# Designing a minibinder for Ala-tRNA(Pro) deacylase

The target was Ala-tRNA(Pro) deacylase from *Chitinophaga terrae*.

Target sequence: MFFVSEVKTTGPSTFNTPLQRMVYSLLEEKGVKFERVDNDPAITMENCIMIDQRLNMKTVKTLFLCNRQKTSFYLVVTTADKPFVTRDFSAALGIPRVSFAPVELLNSMLGTAVGAATIFGLLLDSNNHIQLVIDNDILAEEWYGCTDGTTTSYLKLPAAWVMDELIPLTGHTPKFVKL

Starting binder: MTEEERAALRLQRAREMLAEFDPDDYEDDEDLVADAADELMDKYQIKFLDYQNVAEDLRAAVREARR

Predicted starting complex, target first:
């Protein structure tokens, strides 16, 4: 049985990664009202549905892509219920074909692991090498659901805070597209 | 299913999917990987959290096929 904890309003007592520590340090510093759960590693869509139900939110899909030469990088945020096709994404932005970035770059550039990509990883992209791309359908939601940089804890955040405060703090200018 | 069993199944599926493509239709292996990944994730309804592992398995399968 997939485990999801009760809802919590405080950060964890220990951190597994530097990014996870940064996430909660930032949330505390900015006085952000958040909810979270601890969970077994979330691997399937059913796991994500159980997390979404516990937090009463919709977890976003966060994807890390790059071009063939690995000189252009994209962090894409879209709704979990929509299929994502790399060819269609490239066409929508009018860019050369992209593919999923190598795992080692997810670790080195975004401070996280497979299955745990999160918008908070942009805090580590101080040179603005990654283009944030946000699906317009994300803007309809009051709450923003994402990982804390691990596969074992998920956050419920005010969507307005993510859009108006977090993204500018990362130094990134998002592109908005319909996916 | 253990992590090892999941990884083995994932790699098996990548090899099978790659067999449905003609590598000679592609100038760049990354385009082949991207097309195969799109198709594989659709076929098996793979959760997008695992997409980078899918792509890595396909890259490995392409290297095997090119040997």
């Amino acid at each position: 049985m997939f485990f999801v904890s009760e809802v919590k309003t405080t950060g964890p007592s220990t951190f597994n990664t530097p990014l996870q520590r940064m996430v909660y340090s930032l949330l505390e510093e900015k006085g952000v009202k958040f909810e979270r759960v601890d969970n077994d590693p979330a691997i399937t869509m059913e796991n994500c549905i159980m997390i979404d139900q516990r937090l009463n939110m919709k977890t976003v899909k966060t994807l890390f892509l790059c071009n063939r030469q690995k000189t252009s990088f994209y962090l894409v945020v879209t709704t979990a219920d929509k299929p994502f096709v790399t060819r269609d994404f490239s066409a929508a932005l009018g860019i050369p074909r992209v593919s999923f970035a190598p795992v080692e770059l997810l670790n080195s550039m975004l401070g996280t692991a497979v299955g745990a990509a999160t918008i908070f990883g942009l805090l580590l992209d101080s040179n603005n090498h990654i283009q944030l791309v946000i699906d317009n359908d994300i803007l309809a939601e009051e709450w923003y659901g994402c990982t804390d940089g691990t596969t074992t804890s998920y956050l419920k955040l005010p969507a307005a805070w993510v859009m108006d405060e977090l993204i500018p703090l990362t130094g990134h200018t998002p592109k908005f597209v319909k996916l | 299913m253990t992590e090892e069993e999941r990884a083995a199944l994932r790699l098996q599926r990548a090899r099978e999917m790659l067999a449905e493509f003609d590598p000679d239709d592609y100038e760049d292996d990354e385009d082949l990987v991207a097309d195969a990944a799109d198709e594989l994730m659709d076929k098996y309804q793979i959760k997008f959290l695992d997409y980078q592992n899918v792509a890595e398995d396909l890259r490995a399968a392409v290297r095997e096929a090119r040997r």

All structures and binding effects here were computed rather than measured, and may be mistaken.

## 1. E56Q/R59L

This pair of swaps in the binder's third helix was computed to be strongly unfavorable. E56 had touched target V103 and hydrogen-bonded to its backbone, while R59 had bonded to the backbone of target F100. The variant had no reliable pose. Leucine cannot make arginine's bond, but neither swap could be blamed separately.

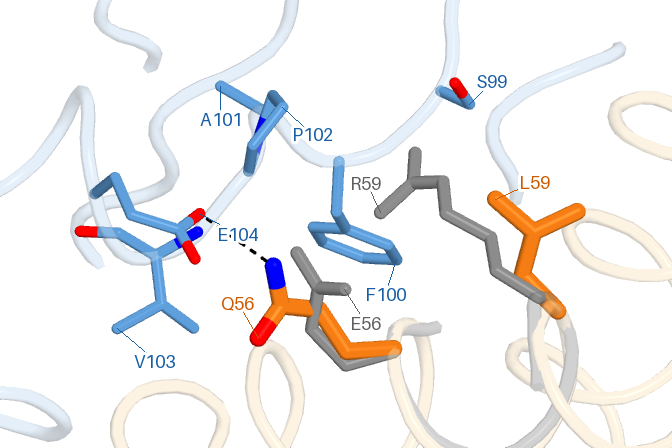
E56Q/R59L near target F100, V103 and E104, with old side chains gray, new ones orange and target residues blue. Here and below, any dashes link polar atoms that lie close in one sampled model; a bond that most other predictions lack is treated as absent in the text.

## 2. A55Q

A55Q was expected to hurt greatly. The alanine, in helix 3, had rested against target F100, and with glutamine the complex could not be modelled confidently. The longer side chain probably lacked room.

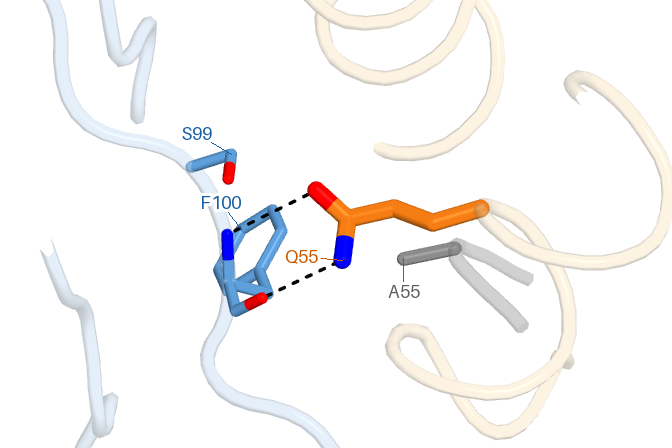
A55Q beside target S99 and F100.

## 3. E30L/Y51D

By the score, E30L/Y51D was far inferior. E30 in helix 2 had hydrogen-bonded to target S99. Y51 in helix 3 had lain against target L63 and F100 and bonded to the backbone of T62 and F64. No dependable pose remained. Burying a charge among nonpolar residues was a plausible cause, although E30L may have contributed.

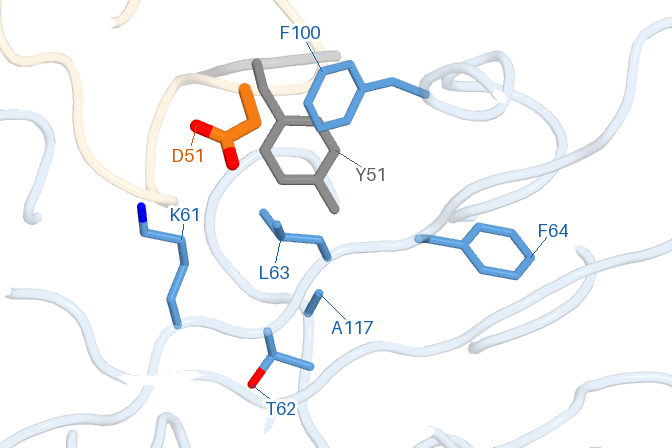
Y51D among target T62, L63, F64 and F100.

## 4. Y51M

Y51M was computed to be favorable and became the best design so far. Methionine kept only the contact with target F100, giving up tyrosine's hydrogen bonds. Meanwhile, binder F48 reached target M45, Q52 reached F100, and A34 bonded through its backbone to R97. A flexible side chain may have let its neighbors settle better.

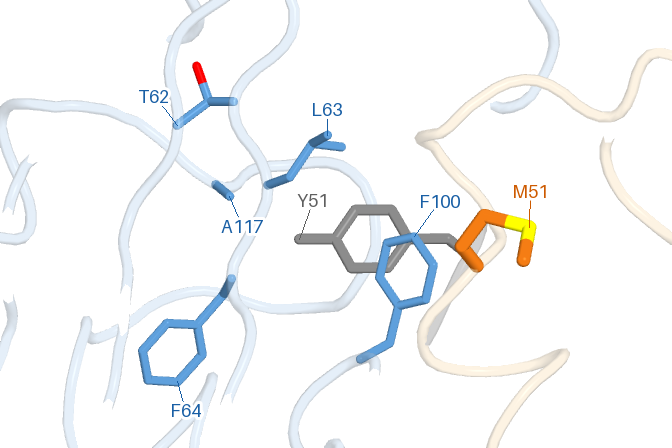
Y51M near target T62, L63, F64 and F100.

## 5. M51Y/Q52A

This variant was far inferior by the score. Tyrosine recovered its earlier contacts. Next door, however, Q52 had bonded to the backbone of target F64 and A101 and touched F100, V103 and V114, whereas alanine reached only V114. That loss probably added to the cost of undoing Y51M.

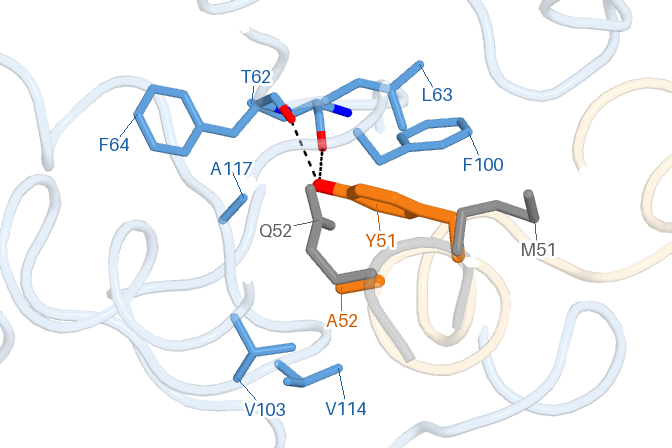
M51Y/Q52A amid target L63, F64, F100, V103 and V114.

## 6. M51F

M51F was expected to hurt. Phenylalanine touched target K61 and L63 as well as F100, while binder E30 lost contact with target R68. The broader packing did not explain the decline.

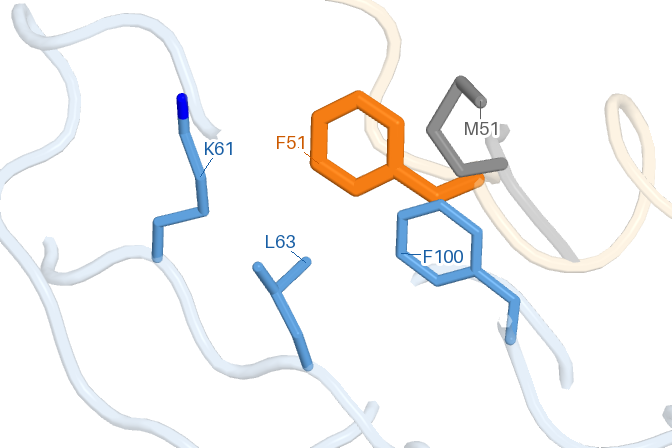
M51F beside target K61, L63 and F100.

## 7. D50Y

The effect of D50Y, in helix 3, was computed to be very unfavorable. Aspartate had only grazed target V114, whereas tyrosine pressed against I43, V114 and G115. In helix 2, binder A34 lost target S99, and D38 lost its packing on T86 and its bond to the R87 backbone. The ring may have shifted the whole binder.

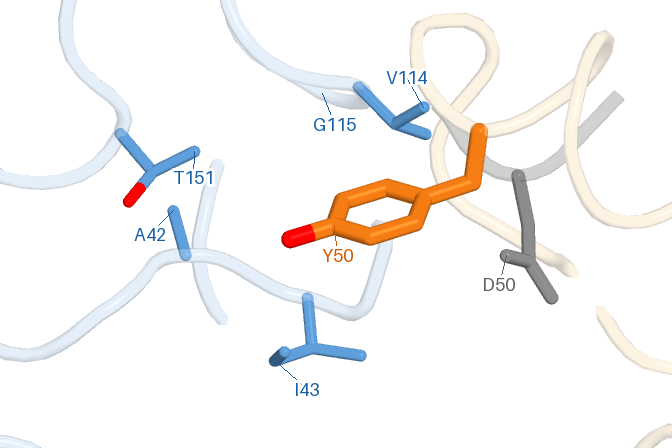
D50Y near target I43, V114 and G115.

## 8. A55F

A55F proved far inferior by the score. Alanine now only brushed target F100, yet filling the apparent gap with a ring left no trustworthy pose. As with glutamine, crowding seemed likely.

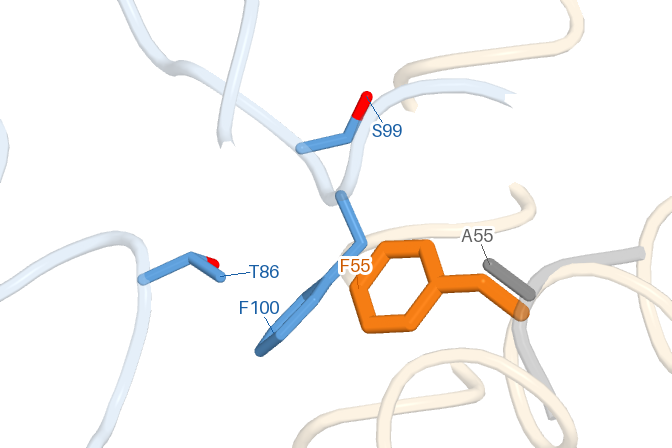
A55F near target T86, S99 and F100.

## 9. R59Y

Swapping R59 for tyrosine was expected to hurt badly. Arginine had hydrogen-bonded to target S99 and the F100 backbone, while tyrosine found no stable partner. Binder A34 also lost its packing on target R97 and S99. This edge of the site apparently suited a long, flexible hydrogen-bond donor.

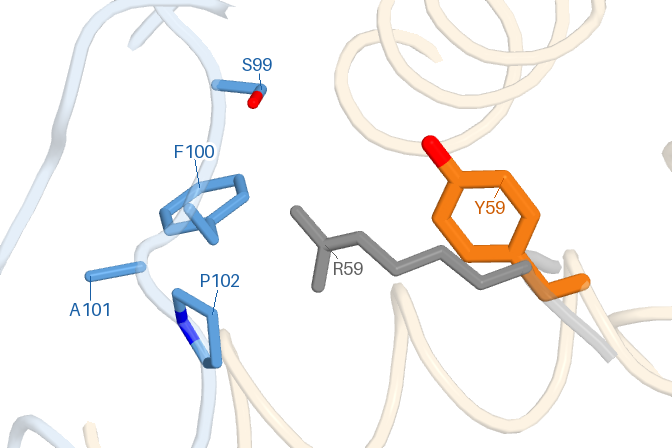
R59Y alongside target S99, F100, A101 and P102.

## 10. Q52I

Q52I was computed to be highly unfavorable, and its placement on the target was uncertain. Isoleucine has no amide to replace glutamine's bonds to the backbone of target F64 and A101, and its branched shape may also have fitted poorly.

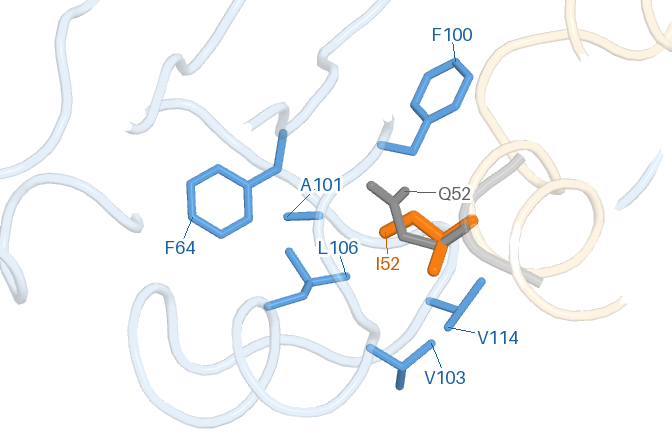
Q52I among target F64, F100, A101, V103 and V114.

## 11. F48P

By the score, F48P was much inferior. At the start of helix 3, phenylalanine had packed against target M45, K61 and L63. Proline kept K61 and L63 but missed M45. Its smaller surface and constrained backbone could both have mattered.

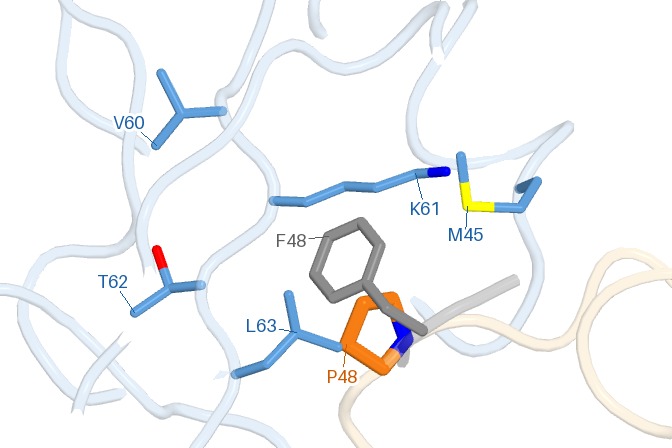
F48P near target M45, K61 and L63.

## 12. E30L/Q52N

Together these swaps were expected to hurt. L30 still touched target R68 but could not bond to S99, and neighboring binder D31 lost its salt bridge to R68. N52 preserved both bonds to the target backbone, yet the shorter side chain no longer reached V103 or V114. Either swap could have been responsible.

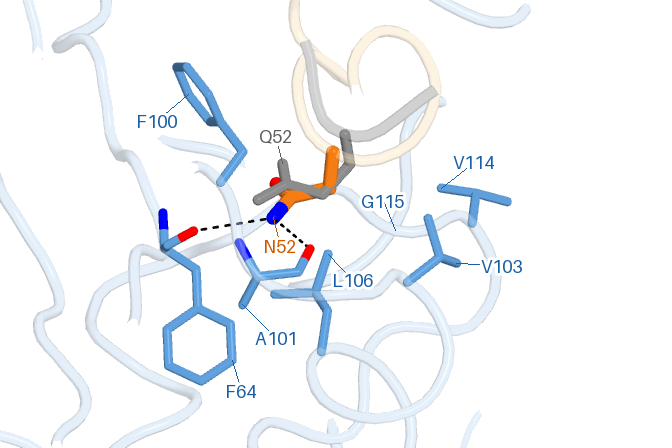
Q52N amid target F64, F100, A101, V103 and V114.

## 13. K47D

K47D, in the loop before helix 3, was superior by the score and joined Y51M in the best design so far. Lysine had merely touched target M45. Aspartate contacted both T44 and M45 and hydrogen-bonded to the M45 backbone, while binder Q52 gained target L106. A short acceptor seemed well suited to the backbone at the start of this target helix.

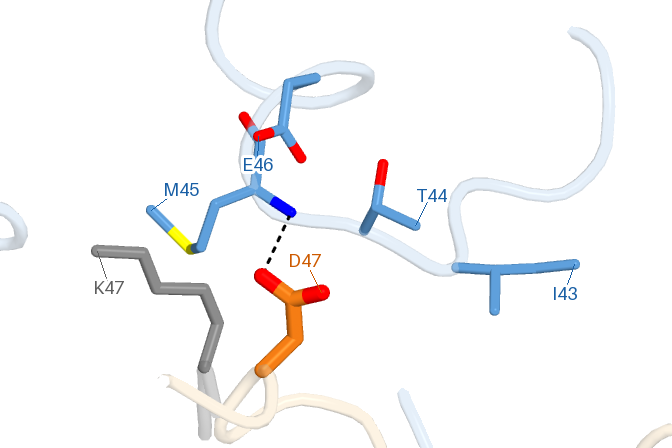
K47D beside target T44, M45 and E46.

## 14. N53S

Shortening N53 in helix 3 to serine was computed to be unfavorable. Asparagine had packed against target V114, but serine only skimmed V103 and V114. Binder Q52 also lost target L106 and V114, suggesting that N53 helped keep this stretch seated.

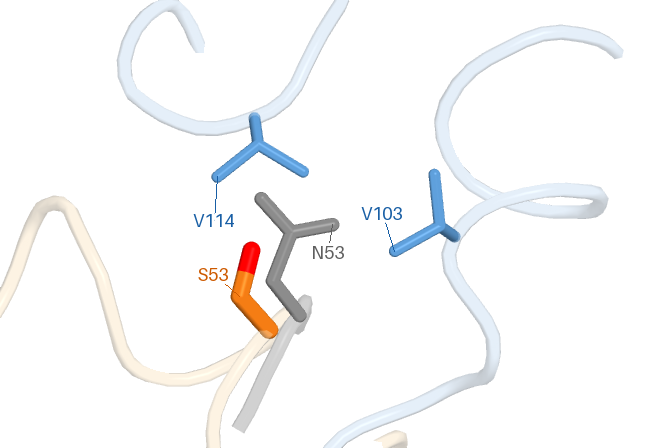
N53S near target V103 and V114.

## 15. M41I/D50E

M41I/D50E left the score about level and was not kept. In helix 2, isoleucine touched target F100 as methionine had, and E50 only grazed target I43. Elsewhere, binder M51 gained target L63 while F48 lost it, and L49 lost its backbone bond to target G115. Gains and losses may have balanced.

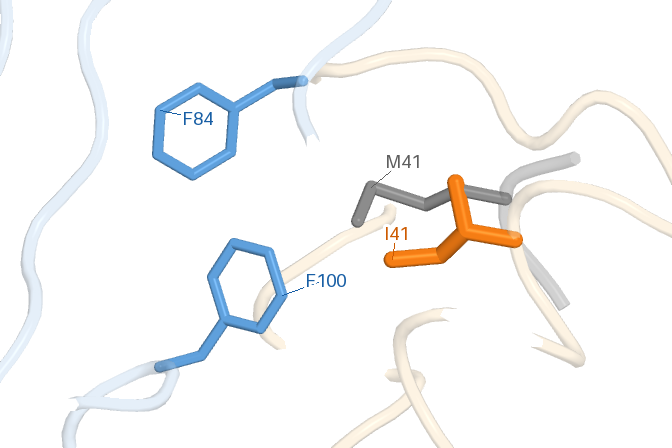
M41I beside target F84 and F100.

## 16. D50E

Alone, D50E was also computed to be neutral and was set aside. Glutamate lightly touched target I43 and V114, much as aspartate had touched V114. This peripheral position apparently accepted either acid, though it had not accepted tyrosine.

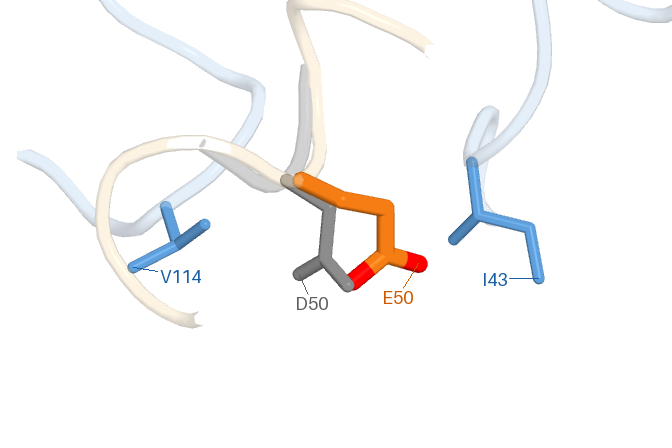
D50E near target I43 and V114.

## 17. A55L

A55L was expected to hurt severely. Alanine's light contact with target F100 gave way to a complex with no convincing pose. Polar, aromatic and aliphatic replacements had now fared alike, pointing to size as the problem.

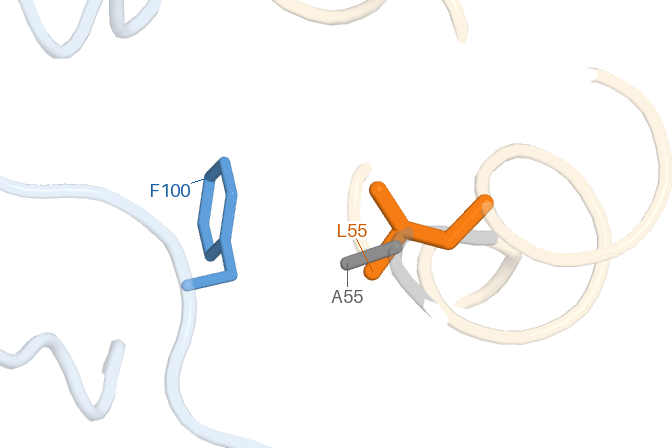
A55L next to target F100.

## 18. M41I/M51F

This combination was superior by the score and was kept. I41 maintained contact with target F100, and F51 packed against both L63 and F100. Binder A37 and A55 also settled onto F100. In exchange, Q52 lost F100 and its bond to target A101, and L49 lost its bond to target G115.

M51F alone had been unfavorable, and M41I had been neutral alongside D50E. The two may have complemented each other around F100, although K47D, absent when M51F was first tried, could also have mattered.

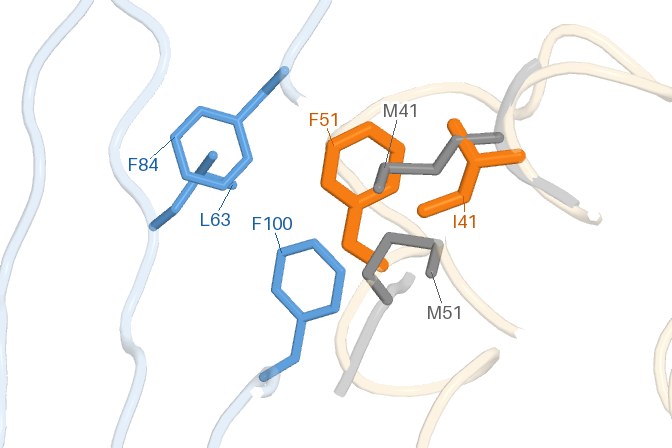
M41I/M51F around target L63, F84 and F100.

## What the predictions favored

The best design overall carried M41I/K47D/Y51F and was far superior to the start by the score.

Final binder: MTEEERAALRLQRAREMLAEFDPDDYEDDEDLVADAADELIDKYQIDFLDFQNVAEDLRAAVREARR

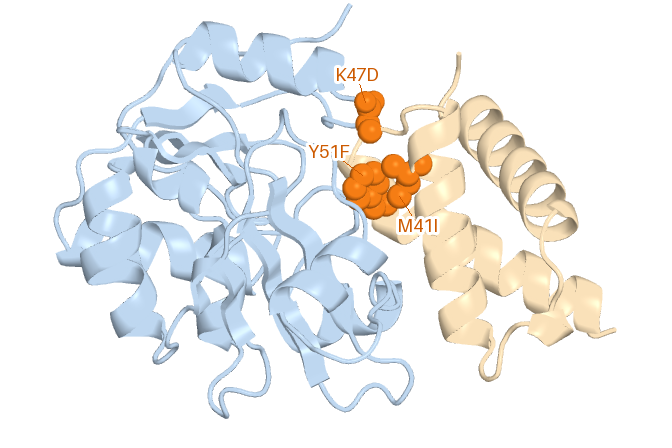
The final complex, with the target pale blue, the binder pale orange and side chains that differ from the start as orange spheres.

The predictions favored a snug nonpolar surround for target F100, formed by binder A37, I41, F51 and A55. Position 55 needed to stay small. Position 51 did well with methionine, or with phenylalanine in the company of I41 and D47. Nearby, binder F48 supplied a large hydrophobic surface for target M45, K61 and L63.

Polar side chains were favored where they could reach the target's backbone: a short acceptor at binder 47 for M45, glutamine at 52 for F64, and arginine at 59 for F100. Binder E56 also bonded to target V103, though it was never changed alone, and N53 covered target V114 better than serine did. On helix 2, binder D31, D35 and D38 paired with target R68, R87 and R97, but their importance went untested.

The changes to avoid were bulk at binder position 55, tyrosine at 50 or 59, proline at 48, and loss of the amide at 52. Extra contacts at a swapped residue did not by themselves improve predicted binding, so each swap had to be judged across the whole interface.